Biochemist: A phenylalanine in a target loop sits surrounded by nanobody side chains. The target is a thioredoxin family protein from Mesonia: MRLVDIKQKIDKGQPLLFYFSGKQCSVCHSLKPKIRAAVTENFPKMEFLEIAAEMHPEIAAHFQVFQVPCLLVFLNQKEYIRKGGNVSVHVFINEVKRLYTLYEQMKSD

The starting nanobody is: QVQLQESGGGLVQAGGSLRLSCAASGYTFSLYSNAWYRQAPGKEREFVAAISSDGSTYYADSVKGRFTISRDNAKNTVYLQMNSLKPEDTAVYYCAAWRFWTSSSSAYWGQGTQVTVSS

Co-folded model of the target and the binder:
């Protein structure tokens, strides 16, 4: 997966969650299944994409991701949420819900 | 204590060149990735160039072919050679260093150096 592939996904305008992880990041391993499950349950149009930051330094640098875990949410080609380090799943999911609801409302209008 | 100090900014005419330096101390320089970012007034900070700890280099499309990032491990210094400068390159340029080994990692940043390109 290359930076150009990531940019193409953003350009499509669908909801995206980028999950930046690290090989030796135990917090990343424990957090990932919780976030993936919450996205599947709450945001059916949102694509979940894991990015191994150490394997993709060009992608991490482009998006200014310097720690893992780091979660980026894109809606309509634009970054709206950025959470890194010690992520509260409940707080994060509620933030996404507010924006996703607005995204869904604009589509139906 | 980690410190990054940029230098080499200034005023230059369009088509000209500048070389930025970023002197690093307080960490094992060779284990970190380095990058240059820039921020123009009223704009978000944007990626310019990066060099990973293994020496691989990466560039924003807007600077490819004009800018070259390099590093000298013996001098603990990162460089940005900027050629064919344009007015749109005008910004404060920041040096960053980071490493993804732990969840508590974050980037270290310099204070920035102003680059102004006149038409």

Numbering runs sequentially along each chain, without an antibody scheme. How do the two meet?

Structural biologist: All structures and binding effects here are computed, not measured. That phenylalanine, target F66, meets binder Y37, W98, A107 and W109. Nearby, binder F47 and Y58 rest on a target helix.

Biochemist: Binder Y58, in CDR2, lies against target P57 and E58. How should the swap Y58K rank against the start?

Structural biologist: Far below it, with no reliable pose predicted. Lysine might complement target E58, but probably cannot replace a ring lying against proline.

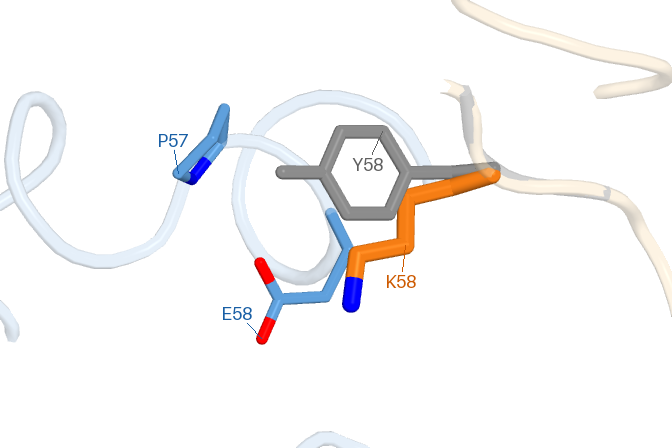
Y58K overlaid on the earlier pose near target P57 and E58, with the old side chain gray, the new orange and target residues blue. The close-ups each come from a single predicted structure, whose polar contacts are dashed; the text counts only contacts that most of the models share.

Biochemist: Binder T102 and S106, in CDR3, graze target V68 and F66 respectively. Does binding survive Y58K, T102Y and S106F intact?

Structural biologist: No, predicted binding weakens sharply, and no convincing placement emerges. The added rings fail to rescue Y58K.

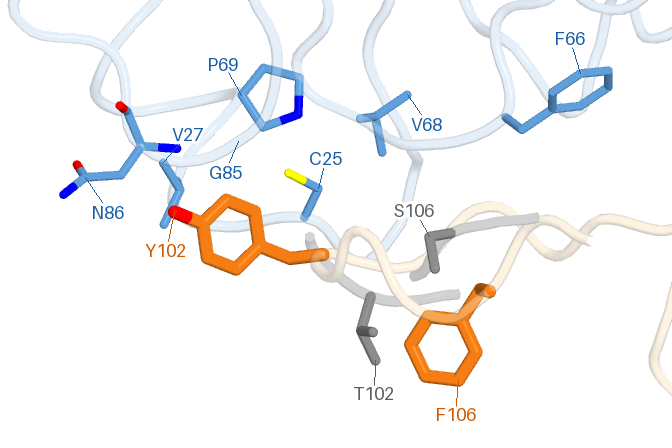
T102Y and S106F, with target residues including F66 and V68.

Biochemist: Binder S105 brushes target F66 and Q67. Would S105T, together with Y58F and S106D, make the binder better?

Structural biologist: Probably not; it looks worse in the model. F58 keeps the tyrosine's packing, T105 keeps the serine's light contacts, and D106 grazes target Q67. Binder Y37 gains packing against target A61, but binder D61 loses its salt bridge to target K7, and binder S103 its backbone hydrogen bond to target Q67. No single swap can be blamed.

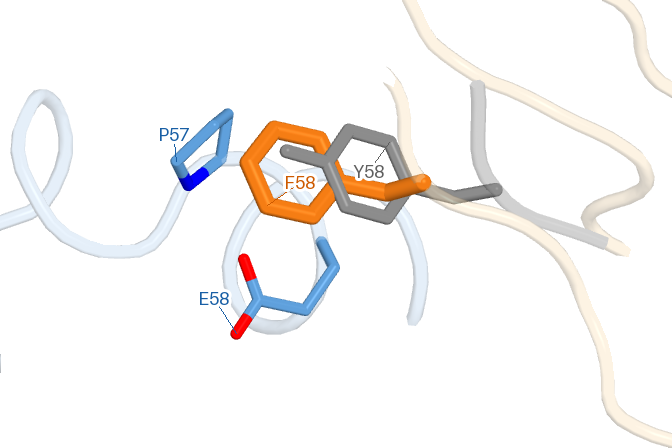
Y58F beside target P57 and E58.

Biochemist: Binder W98 contacts target A61 and shares target F66 with binder A107. Would Y58F, W98Y and A107S be worth keeping?

Structural biologist: No, predicted binding declines steeply, leaving the pose uncertain. A smaller ring and a polar serine may cover target F66 poorly, though Y58F could contribute.

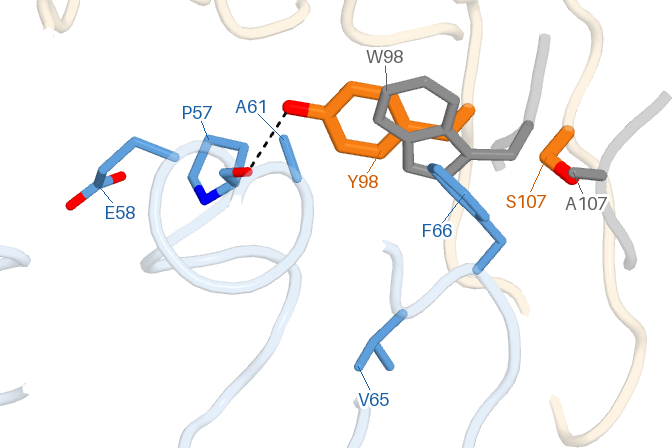
W98Y and A107S, with target residues including A61 and F66.

Biochemist: Binder S103 bonds through its backbone to target Q67, while binder S106 skims target F66. Are S103F and S106W likely to harm binding?

Structural biologist: Yes, severely, by prediction. No dependable pose remains; perhaps the loop cannot accommodate so much bulk.

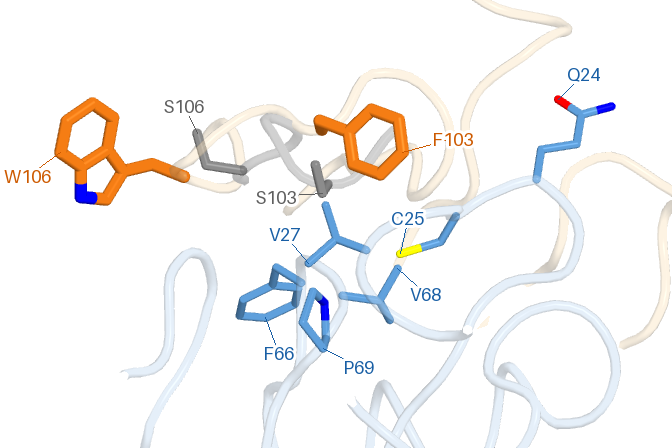
S103F and S106W, with target residues including Q24, F66 and V68.

Biochemist: Binder F100 nestles among target A53, E54, A60, V65, F66 and Q67. Binder W101 grazes target Q24, and binder A107 meets target F66. Does the F100Y, W101G, A107L variant bind more tightly than the start?

Structural biologist: Yes, it is predicted to, and becomes the best design so far. Y100 trades target A60 for V68 and hydrogen-bonds to the target's V65 backbone, plausibly through its new hydroxyl. L107 offers target F66 a larger hydrophobic partner, G101 makes no lasting contact, and binder S103 loses its hydrogen bond. This trial cannot divide the credit.

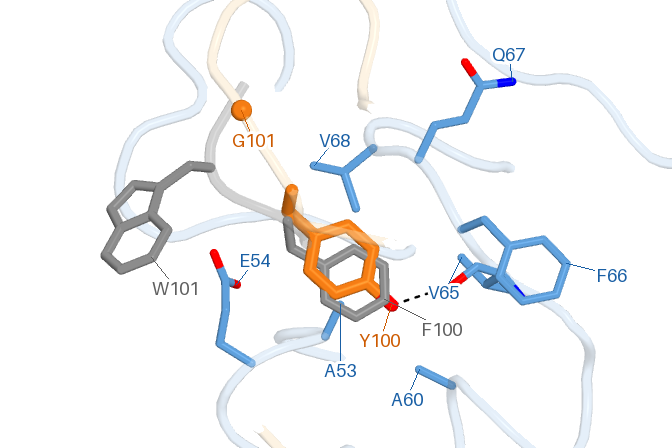
F100Y and W101G, with target residues including V65, F66 and V68.

Biochemist: In that design, binder W98 covers target A61 and F66, binder Y100 holds its new bond, and binder T102 touches target Q24. Where does the W98F, Y100F, T102V variant rank?

Structural biologist: Far below the best design so far, computationally. The pose shifts: F98 only brushes target P57 and A61, F100 lacks the hydrogen bond, and binder Y58 leaves target P57. V102 still touches target Q24. Trimming both aromatics may loosen the anchoring.

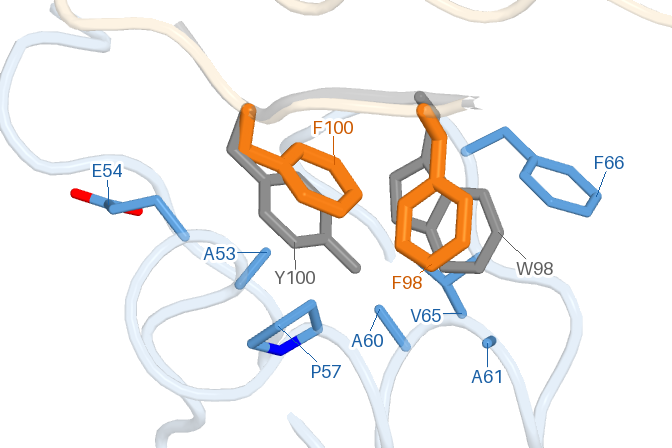
Y100F and W98F near target A61, V65 and F66, with the old binder overlaid on the new pose.

Biochemist: In the best design so far, neither L31, in CDR1, nor S106 steadily touches the target. Does binding survive L31T and S106D?

Structural biologist: Yes, and it is predicted to improve, so both carry forward. Neither new residue makes steady contact, while binder D61 loses its salt bridge and binder Y100 its packing against target V65, keeping the hydrogen bond. The contacts don't explain the gain.

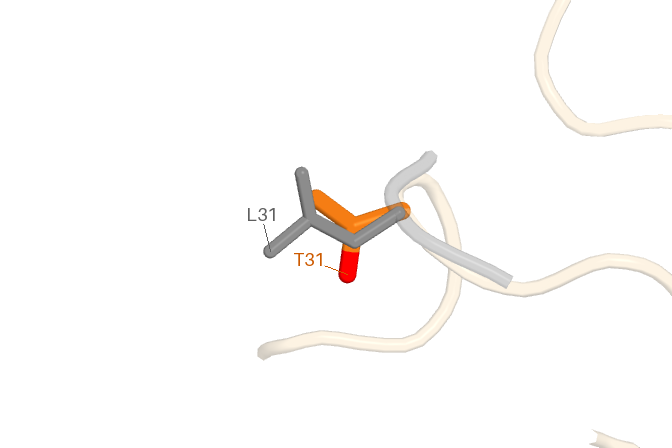
L31T, with no target residue close enough to draw.

Biochemist: Binder Y100 now contacts target A53, E54, F66, Q67 and V68, besides bonding to V65. Would Y100W make the binder better?

Structural biologist: Probably not; the prediction is worse. W100 packs broadly but lacks the hydrogen bond, and binder W98 loses target A61. Extra ring surface apparently cannot replace tyrosine's fit.

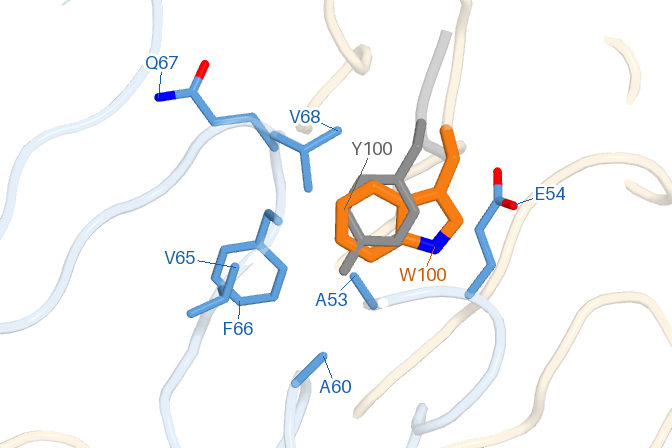
Y100W among target residues including A53, V65 and F66.

Biochemist: Binder S53 has no stable contact, Y100 occupies that same niche, and L107 leans on target F66. Would S53D, Y100L and L107P be worth adopting?

Structural biologist: No, computed binding declines greatly. L100 reaches only target A53, F66 and Q67, without the hydrogen bond. P107 still meets target F66, D53 stays unengaged, and binder D61 regains its salt bridge. Leucine may underfill the niche, and proline may strain the loop.

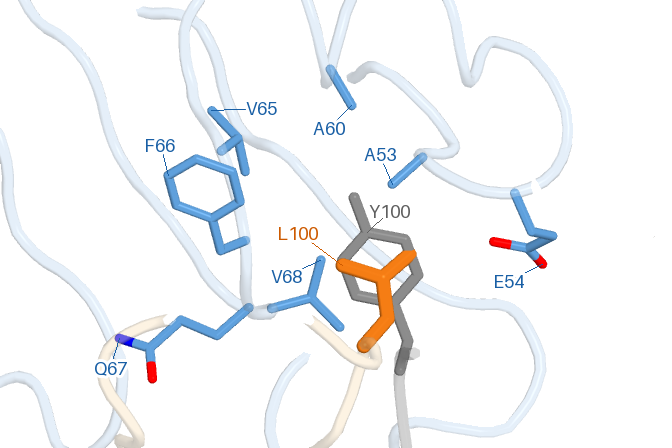
Y100L among target residues including A53, F66 and Q67.

Biochemist: Binder T102 rests against target Q24. Is T102S likely to be harmful?

Structural biologist: No, it is predicted to be neutral, and T102 stays. Serine, a methyl group smaller, loses the contact, which suggests that contact matters little.

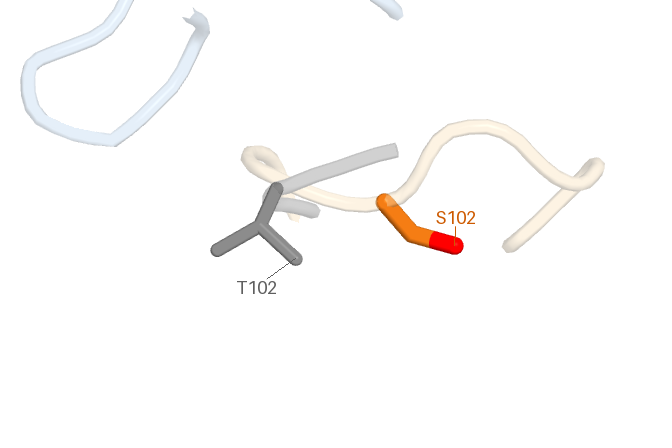
T102S, with the old binder overlaid on the new pose and no target residue close enough to draw.

Biochemist: Binder G101 has no steady target partner. Does restoring tryptophan with G101W tighten binding?

Structural biologist: No, modelled binding is weaker. W101 merely grazes target V68. Glycine may let CDR3 bend more favorably, so W101G plausibly contributes to the earlier gain.

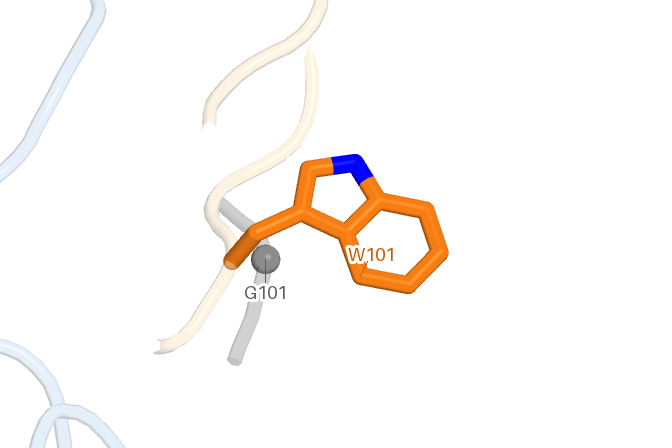
G101W, with no target residue close enough to draw.

Biochemist: Binder Y58 still covers target P57 and E58, and binder S105 now presses on target Q67. How should Y58F with S105M rank?

Structural biologist: Far below the best design so far, with no trustworthy pose predicted. The lost hydroxyl or the longer methionine could be responsible. Every trial containing Y58F fares worse, but none isolates it.

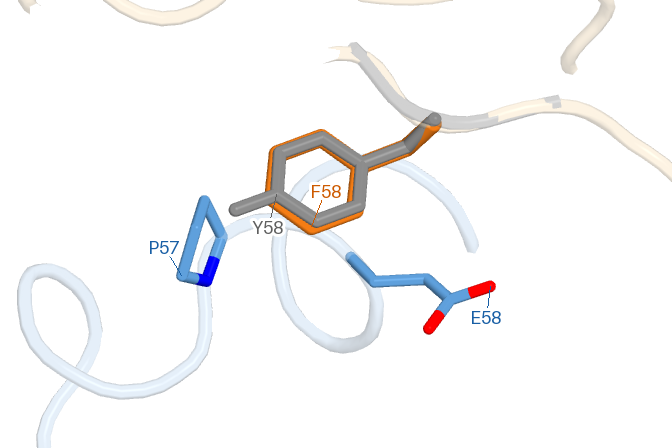
Y58F overlaid on the earlier pose beside target P57 and E58.

Biochemist: Binder W98 and Y100 both contact target F66, while binder S53 remains unengaged. Does binding survive S53D, W98F and Y100A intact?

Structural biologist: No, it is expected to weaken drastically, and the placement is unresolved. Shrinking both aromatics probably removes too much packing.

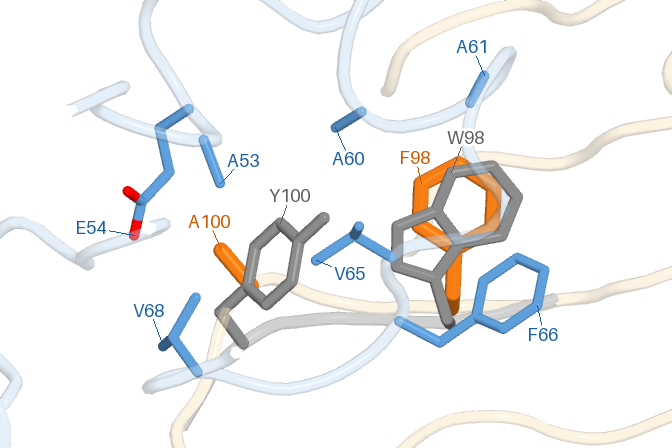
Y100A and W98F overlaid on the earlier pose near target A61, V65 and F66.

Biochemist: Would Y100A alone, at the tyrosine that bonds to target V65, make the binder better?

Structural biologist: Probably not; it looks far worse, with no credible pose computed. A methyl group presumably replaces neither the ring's packing nor the hydrogen bond.

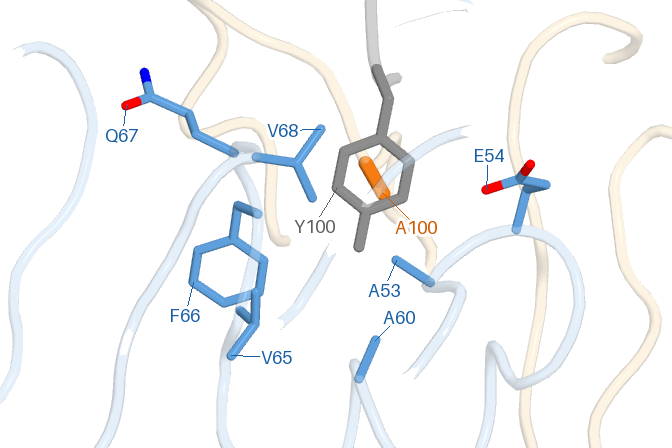
Y100A among target residues including A53, V65 and F66.

Biochemist: Binder A50, in CDR2, just reaches target A61. Would A50L be worth keeping?

Structural biologist: Yes, predicted binding improves, and it is kept. L50 settles against target P57 and A61, probably filling a gap over the helix's nonpolar face.

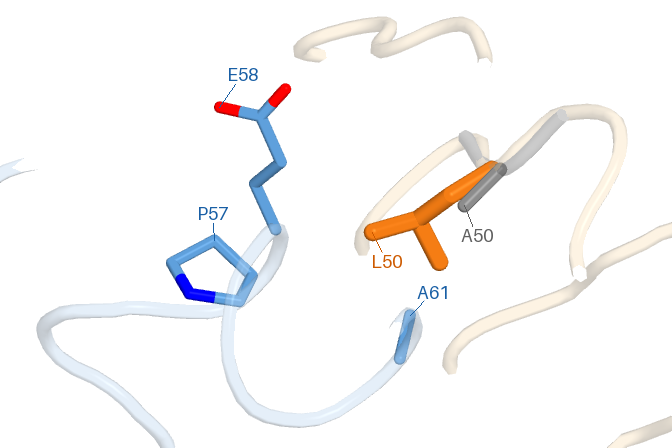
A50L beside target P57, E58 and A61.

Biochemist: Which design is best overall?

Structural biologist: The one carrying L31T, A50L, F100Y, W101G, S106D and A107L, predicted to bind far better than the start: QVQLQESGGGLVQAGGSLRLSCAASGYTFSTYSNAWYRQAPGKEREFVALISSDGSTYYADSVKGRFTISRDNAKNTVYLQMNSLKPEDTAVYYCAAWRYGTSSSDLYWGQGTQVTVSS

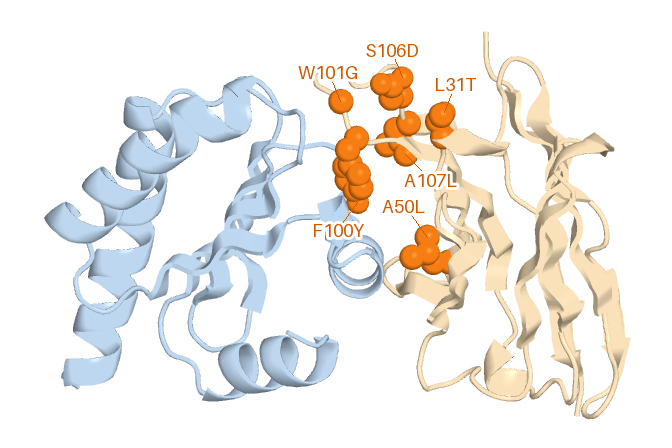
The final complex, with the target pale blue, the binder pale orange and side chains that differ from the start as orange spheres.

Biochemist: So what does this target want from a binder?

Structural biologist: The predictions favor hydrophobic cover for target F66, from binder Y37, W98, L107 and W109, and for the helix around target P57 and A61, from binder F47, L50 and Y58. Framework residues Y37 and R45 add hydrogen bonds to target A61 and Q64, though no trial tests them. At binder position 100 they favor tyrosine, which both packs and bonds to the target's V65 backbone, with glycine beside it at 101. They disfavor lysine at binder 58, alanine or tryptophan at 100 and tryptophan at 101. Smaller rings at 98 and bulky aromatics at 103 and 106 also look risky, though only combined swaps suggest it.